# Side-chain substitutions in a nanobody against a CdiA-CT RNase A domain

A glutamate, one helical turn from an arginine on one side and an alanine on the other, marks the middle of the site examined here. The target is a bacterial CdiA-CT RNase A domain-containing protein from Candidatus Aeolococcus gillhamiae, and the binder is a 122-residue nanobody. All structures and binding effects are computed, and however plausible, none has been measured.

Target sequence: MELDGGLRLRRPMAVEPLAVYERRGDGHTVSRHCGTTPQAEAQRLREHPWLPATGSFPDVATAQRCVETCVALNRAKVERWRRGGRPRLAIGVTMDEVIGNELRRDRWEVGRPPLPATSVRVVLKRHRGYRSGFAVLTAYPVNQNGRHPLSIHP

Starting nanobody: QVQLVESGGGSAQPGGSLRLSCAVSGSLTRNTIVGWFRQAPGKQRELVARINNVDGSINYADSVKGRFTISRDNGWNTVYLQSNSLKPEDSAVYYCNVIRLNIRLGRAKSYWGQGTQVTVSS

Folding the sequences together gives this model.
């Protein structure tokens, strides 16, 4: 870590382009949560019976923006977590705009469409191969009214 | 509210340079993330460069690393993108983005400019 002027400032918590995590096998935000259709979301629920919901950002750029925002907003929590021993951390942010959708299992089972979402959940995993000390394992939109429990993704 | 006005776009020859500016009508603060995105015809909007003012980190798309530099002025009113060694593949509409964070509330507000066209001739 290099500091101009010789004084140490706060360390950057760089979020890589999300595709980097995907290519290195450290995350799946892009493949599972970017630009997916309602049909693809439904198929994901069919293939993963334990999954209570799945969501989709409209594109990778929106996902990237949301993840970076979420990490920046939760900087203190992420810094504390980095110094501890827990392997994963879940964090969230609420945006002032619709940034994607969420298909909940209970809605899918009765034929209802995905709900618009303004909130984002991000799951970090500890990973020494990144300067940040973490990888973005996954991120997805959530609908606040329907509360999205933290779920285990394969 | 916050308004963003991009300028500095236009035409360039391959290998040339352009400096894009984004004037912010409100003040930027340390609780912001600022950046540039671009969209070429038929393509999705993509990140070009971003400054996280919370921690000082800067990210670049791989396609622009070493050629483009994002910065902001000392007065916190303007975000720049110095775009060197331009290629025809850099032709796109470039958009400024500012995100204001409300840490206490766990909320963020996003602002976009109208865009400025960059065209690099072959």
């Amino acid at each position: 870590m290099e500091l101009d002027g010789g004084l140490r400032l706060r360390r950057p918590m760089a979020v890589e382009p999300l595709a980097v995590y995907e290519r290195r096998g450290d995350g799946h935000t892009v493949s599972r949560h970017c630009g997916t259709t309602p049909q693809a979301e439904a198929q994901r629920l069919r293939e993963h019976p334990w999954l209570p919901a799945t969501g989709s950002f409209p594109d990778v750029a929106t996902a990237q923006r949301c993840v970076e925002t979420c990490v920046a907003l939760n900087r203190a929590k992420v810094e504390r977590w980095r110094r501890g021993g827990r392997p994963r951390l879940a964090i969230g942010v609420t945006m002032d705009e619709v940034i994607g959708n969420e298909l909940r299992r209970d809605r899918w089972e009765v034929g209802r469409p995905p709900l618009p979402a303004t909130s984002v959940r991000v799951v970090l995993k500890r990973h020494r191969g990144y300067r940040s000390g973490f990888a973005v394992l996954t991120a997805y939109p959530v609908n606040q009214n329907g509360r999205h429990p933290l779920s285990i993704h394969p | 509210q916050v308004q963003l006005v991009e300028s500095g776009g236009g035409s360039a020859q391959p290998g040339g340079s352009l400096r894009l500016s984004c004037a912010v009508s409100g003040s930027l603060t340390r609780n912001t993330i600022v950046g540039w995105f671009r969209q070429a015809p038929g393509k999705q909007r993509e990140l070009v460069a971003r400054i996280n003012n919370v921690d000082g980190s800067i990210n670049y798309a791989d396609s622009v690393k070493g050629r483009f530099t994002i910065s902001r002025d000392n007065g916190w009113n303007t975000v720049y993108l110095q775009s060197n060694s331009l290629k025809p593949e850099d032709s796109a509409v470039y958009y400024c983005n500012v995100i204001r964070l409300n840490i206490r509330l766990g909320r963020a507000k996003s602002y976009w400019g109208q865009g400025t066209q960059v065209t690099v001739s072959s």

Numbering is sequential along each chain and follows no antibody scheme. The nanobody's CDRs and framework meet the target helix carrying Arg65, Glu68, Ala72 and Arg75, while CDR3 also hydrogen-bonds to the backbone of the target's Thr94 and Asp96. Each round modifies the reference, meaning the best design so far, and is compared with it.

## Round 1: D55N and L101W

Carrying D55N and L101W, the modelled complex appears far less stable than the reference, and both are discarded. In CDR2, Asn55 keeps the aspartate's hydrogen bond to the backbone of the target's Met13 but loses contact with Pro12 and the salt bridge to Arg75. In CDR3, Trp101 lies against the target's Ala72 and Leu73, as leucine does. Its bulk may fit poorly, but the two effects cannot be separated.

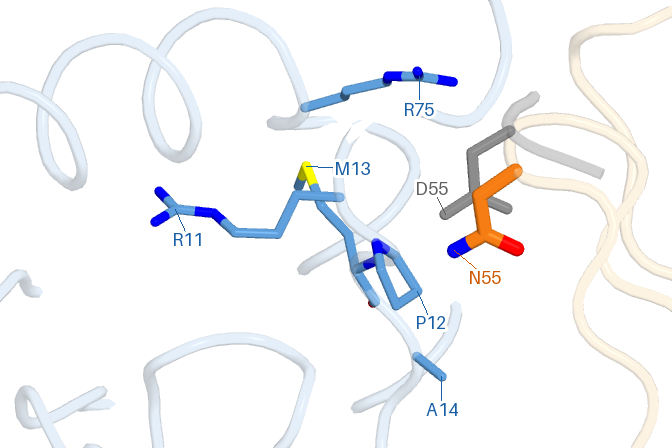
D55N near the target's Pro12, Met13 and Arg75, with the old side chain gray, the new one orange and target residues blue. Dashes in these pictures mark polar contacts in a single prediction; the text counts only contacts that most of the models share.

## Round 2: N102V and G106N

The N102V and G106N variant gives a gain in predicted affinity and becomes the reference. Both positions lie in CDR3. Residue 102 only grazes the target's Leu73 before and after, and residue 106 keeps its backbone hydrogen bond to the target's Thr94. These contacts do not explain the gain, and neither substitution can be credited alone.

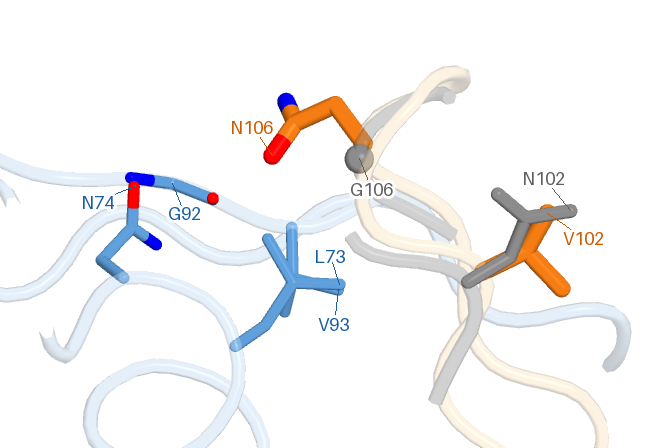
G106N and N102V near the target's Leu73, Asn74, Gly92 and Val93.

## Round 3: L101V and V102T

The predicted effect of L101V with V102T is a reduction in binding, so the reference stands. Val101 still touches the target's Leu73 but no longer reaches Ala72, while Thr102 remains as marginal to the interface as valine. The shorter side chain at 101 is a plausible cause, although this pair does not isolate it.

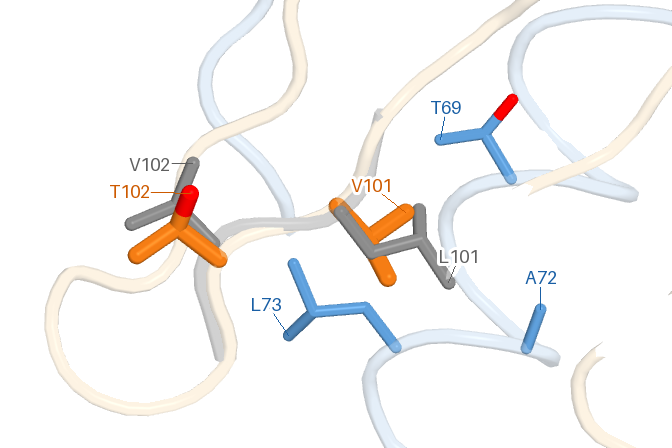
L101V and V102T beside the target's Thr69, Ala72 and Leu73.

## Round 4: R50H

With R50H, the computed complex appears about as stable as the reference, which is retained. Arg50 in CDR2 rests against the target's Glu68 and forms a salt bridge with it. Histidine keeps the packing and substitutes a hydrogen bond, suggesting that a positive charge here contributes little.

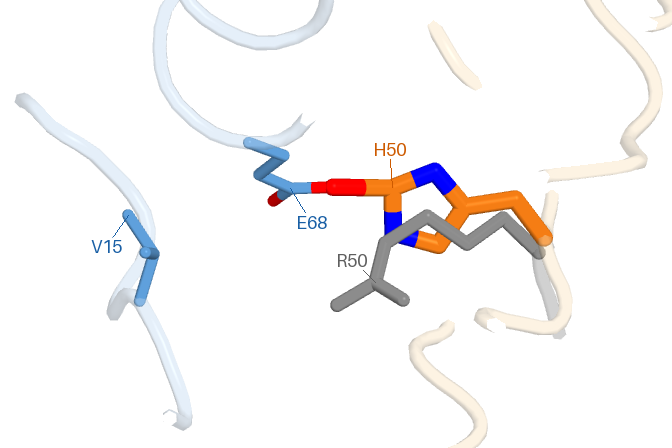
R50H with the target's Val15 and Glu68.

## Round 5: D55L

D55L yields a predicted affinity gain and is carried forward. In the current reference, Asp55 makes only a hydrogen bond to the backbone of the target's Met13. Leucine instead packs against Met13, Val71 and Ala72, a nonpolar patch that probably suits a hydrocarbon better than a carboxylate, which is costly to strip of water. The pose also shifts: the binder's Arg50 leaves the target's Glu68, hydrogen-bonds to Thr69 and settles against the like-charged Arg65.

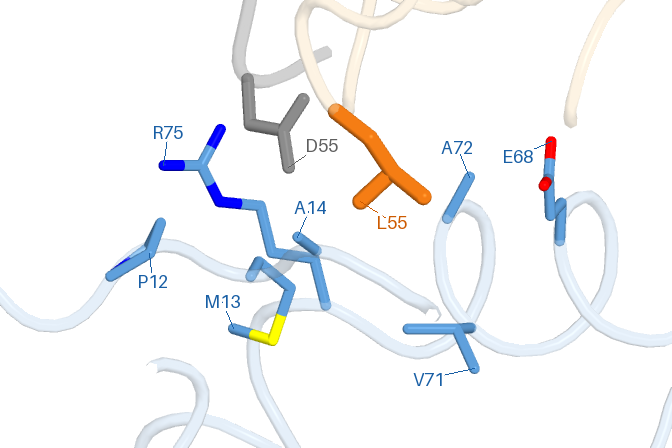
D55L among the target's Met13, Val71, Ala72 and Arg75.

## Round 6: I33M

Judged against the reference, I33M reduces predicted binding and is dropped. Ile33 in CDR1 contacts the target's Thr69, and the longer methionine reaches Glu68 as well. The binder moves, with its Arg50 exchanging the Thr69 hydrogen bond for the Glu68 salt bridge and its Val54 losing contact with the target's Arg75. A compact, branched residue may seat better on this helix than a flexible one.

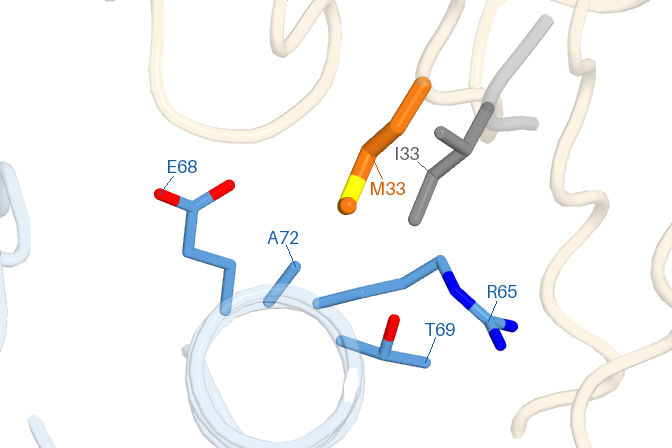
I33M facing the target's Arg65, Glu68, Thr69 and Ala72.

## Round 7: N59L

Carrying N59L, the modelled complex appears about as stable as the reference, and the substitution is not adopted. Asn59 in CDR2 hydrogen-bonds to the target's Glu68, whereas leucine lies against Pro17 and Gln64. In the shifted pose, the binder's Arg50 returns from the target's Arg65 to Glu68. The new contacts may roughly offset the lost hydrogen bonds.

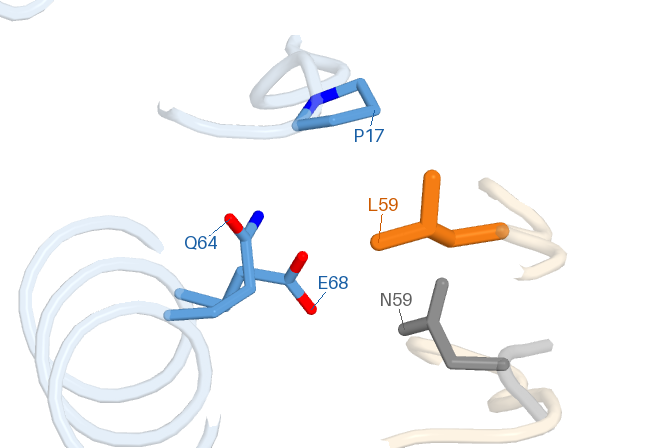
N59L with the target's Pro17, Gln64 and Glu68.

## Round 8: V54D

The V54D variant shows a large loss of predicted affinity and is set aside. Val54 in CDR2 packs against the target's Ala72 and Arg75, and its backbone hydrogen-bonds to Arg75. Aspartate replaces all of this with a salt bridge to Arg75. The pose changes, and the neighbouring Leu55 loses the target's Val71. The ion pair apparently cannot repay the lost nonpolar packing.

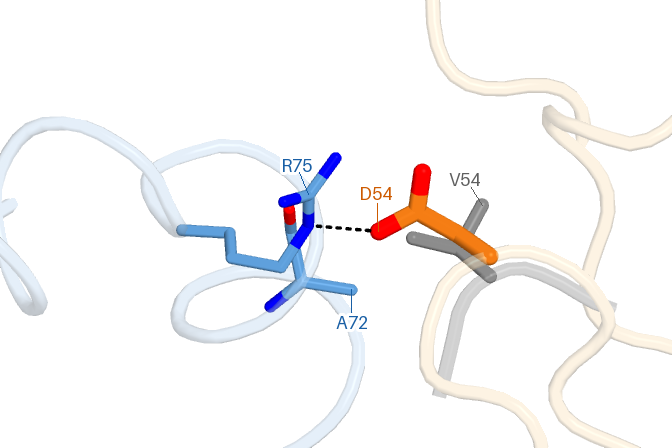
V54D beside the target's Ala72 and Arg75.

## Round 9: L101I

The computed effect of L101I on binding is a reduction, leaving the reference unchanged. Isoleucine keeps leucine's contacts with the target's Ala72 and Leu73 and adds Thr69, while the pose shifts and the binder's Arg50 trades Thr69 for Glu68. The contacts do not account for the decline. Since the two residues are isomers, shape is a likelier cause than hydrophobicity.

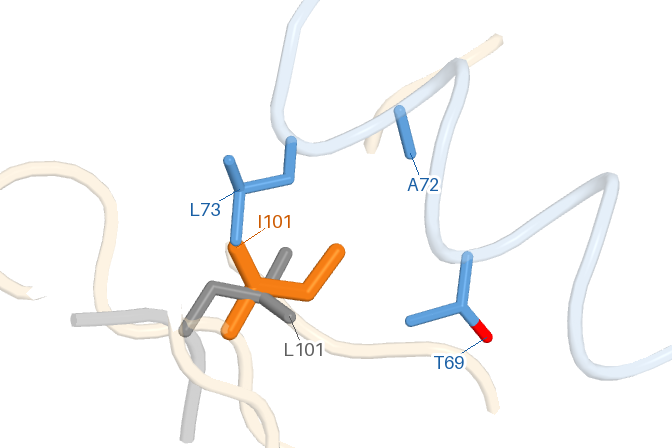
L101I against the target's Thr69, Ala72 and Leu73.

## Round 10: R50L

With R50L, the predicted complex appears more stable, and this design becomes the reference. Arg50 hydrogen-bonds to the target's Thr69 but presses against the positively charged Arg65. Leucine removes that pairing and rests on Glu68. As the pose adjusts, framework residues Phe37 and Leu47 gain contact with the target's Ala61, and Leu47 also meets Gln64. Relief of repulsion and closer framework packing may both contribute. Histidine's neutral result, obtained in an earlier background, suggests that removing the charge is not always enough.

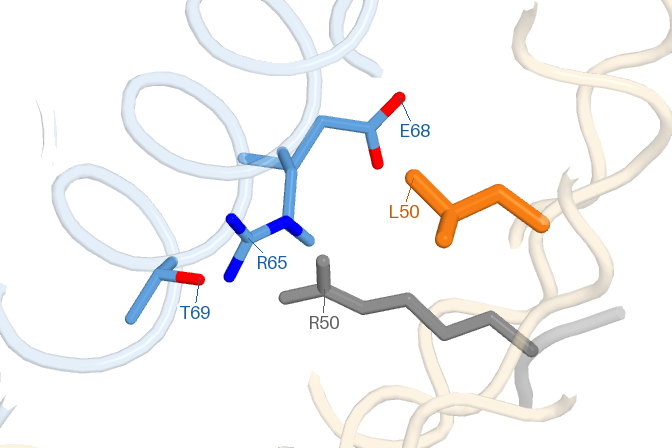
R50L near the target's Arg65, Glu68 and Thr69.

## Round 11: N52H and L55M

Together, N52H and L55M give a loss of predicted affinity, and neither is kept. Asn52 in CDR2 hydrogen-bonds to both the side chain and the backbone of the target's Glu68. Histidine packs on Glu68 but retains only the side-chain bond. Met55 preserves leucine's contacts with the target's Met13, Ala72 and Arg75 but misses Val71. Either loss could be responsible.

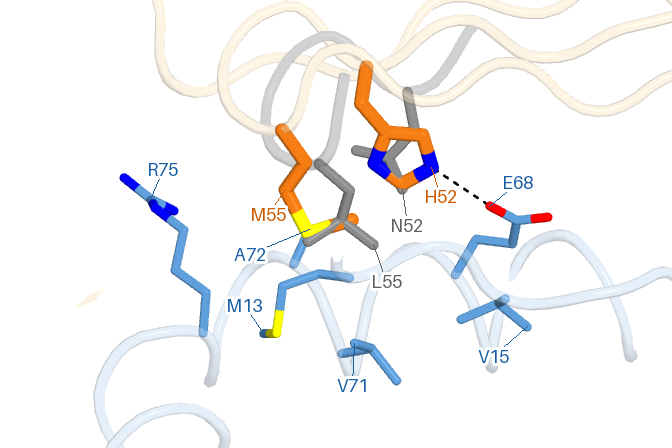
L55M and N52H with the target's Met13, Glu68, Val71, Ala72 and Arg75.

## Round 12: S110E

The effect of S110E is a reduction in predicted binding, so serine stays. Ser110 in CDR3 hydrogen-bonds to the target's Arg65 and Glu97, and through its backbone to Asp96. Glutamate keeps the backbone bond and forms a salt bridge with Arg65, but brings its charge close to Glu97. The binder's Trp112 loses its hydrogen bond to Glu97, and Leu47 loses its packing. Between opposite charges, a small neutral hydroxyl seems the better partner.

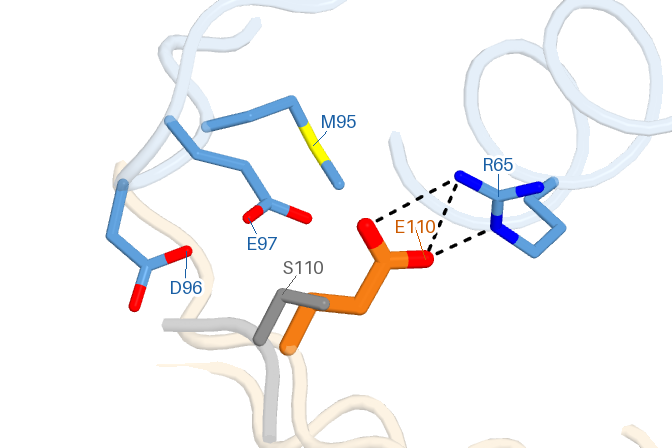
S110E with the target's Arg65, Met95, Asp96 and Glu97.

## Round 13: L50K and N106L

Carrying L50K and N106L, the modelled complex appears far less stable than the reference, and both are rejected. Lys50 replaces packing on the target's Glu68 with a salt bridge, and the framework contacts with Ala61 and Gln64 disappear. Leu106, like asparagine, touches the target's Leu73 and keeps the backbone bond to Thr94. A penalty for restoring positive charge at 50 would agree with round 10, but Leu106 may also contribute.

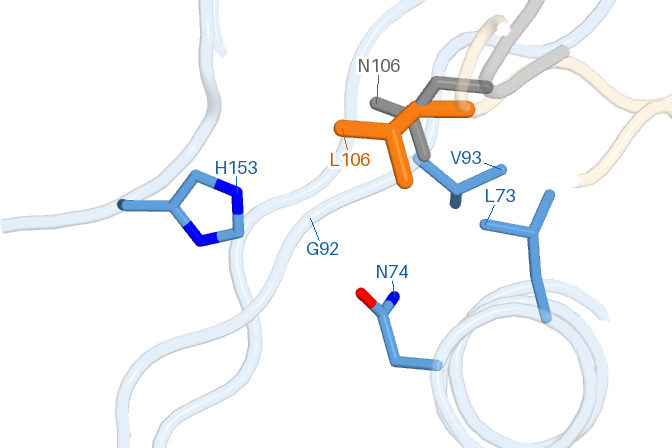
N106L near the target's Leu73, Asn74, Gly92, Val93 and His153.

## Round 14: S57K and K109L

The S57K and K109L variant is about level with the reference in predicted affinity and does not replace it. Lys57 in CDR2 keeps serine's contact with the target's Ala14 and adds a salt bridge to Glu16. Leu109 in CDR3 lies against the target's Asp96, as lysine does. Both positions may be tolerant, or their effects may cancel.

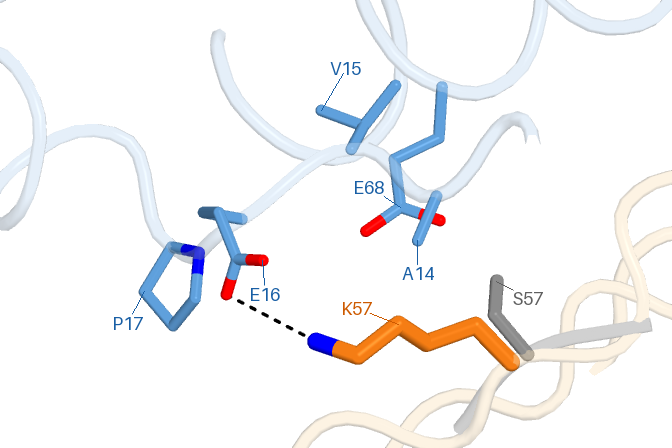
S57K alongside the target's Ala14, Val15, Glu16 and Pro17.

## Round 15: L101S

Relative to the reference, L101S reduces computed binding and is discarded. Serine touches the target's Leu73 but, like valine, falls short of Ala72. A new hydrogen bond from the binder's Asn106 to the backbone of the target's Gly92 does not compensate. A small polar residue probably leaves this nonpolar surface poorly covered.

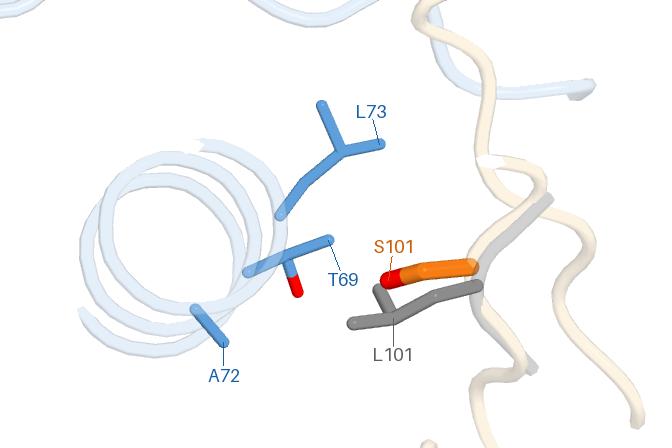
L101S opposite the target's Thr69, Ala72 and Leu73.

## Round 16: R107Y

With R107Y, the modelled complex appears about as stable as the reference, so arginine remains. Arg107 in CDR3 rests on the target's Thr94, and tyrosine extends the contact to Asp96 and Leu150. The extra surface brings no evident benefit, suggesting that this position needs neither a charge nor a ring.

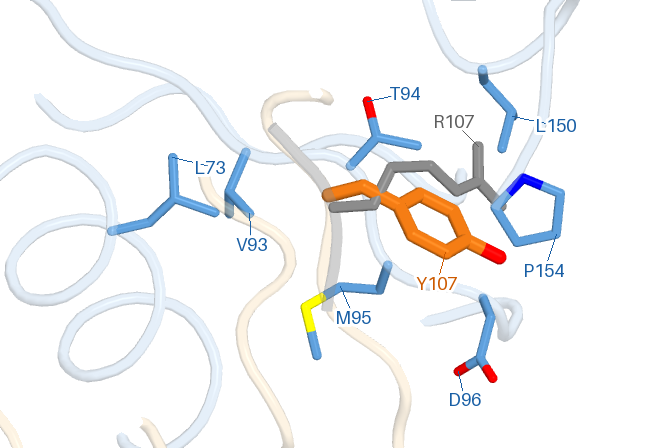
R107Y with the target's Thr94, Met95, Asp96 and Leu150.

## Round 17: R107P

R107P produces a large loss of predicted affinity and is not retained. Proline gives up the contact with the target's Thr94 and finds no stable alternative. The pose shifts, breaking the bond from the binder's Asn106 to Thr94 and from Asn52 to the Glu68 backbone, and Leu101 leaves Ala72. Since tyrosine is tolerated, the likely cause is proline's constrained backbone, which would disturb the pairing of CDR3 with the target strand.

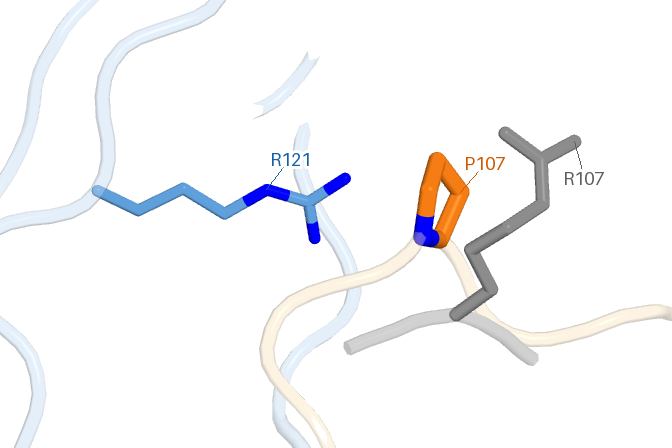
R107P, with the old binder laid onto the new pose and the target's Arg121 drawn.

## Final design and site preferences

The best design is the reference established in round 10, which carries R50L, D55L, N102V and G106N. It is predicted to bind far better than the starting nanobody, and its interface is modelled with confidence.

Final nanobody: QVQLVESGGGSAQPGGSLRLSCAVSGSLTRNTIVGWFRQAPGKQRELVALINNVLGSINYADSVKGRFTISRDNGWNTVYLQSNSLKPEDSAVYYCNVIRLVIRLNRAKSYWGQGTQVTVSS

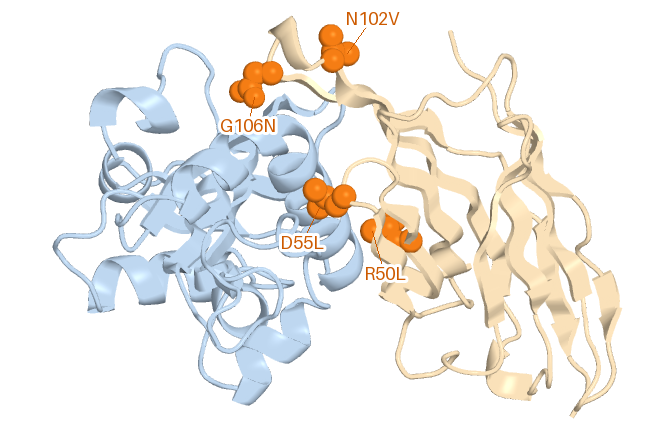
The whole final complex, with the target pale blue, the binder pale orange and side chains that differ from the start as orange spheres.

The predictions favor well-fitted nonpolar side chains along the target helix. On the binder, these are Leu50 against Glu68, Val54 against Ala72, Leu55 in the patch formed by Met13, Val71 and Ala72, Leu101 across Ala72 and Leu73, and Ile33 on Thr69. Shape appears to matter, since even isoleucine at 101 or methionine at 33 lowers predicted binding.

The favored polar contacts are largely neutral. The binder's Asn52 bonds to the target's Glu68, Ser110 links the target's Arg65 and Glu97, and the backbone at 106 and 108 pairs with the target's Thr94 and Asp96. Binder positions 59 and 107, and possibly 57 and 109, allow some variation.

The predictions argue against proline at 107, an acid at 54 or 110, and probably a positive charge at 50. No substitution that introduces its own salt bridge improves predicted binding here, so existing packing and backbone hydrogen bonds are best not traded for an ion pair.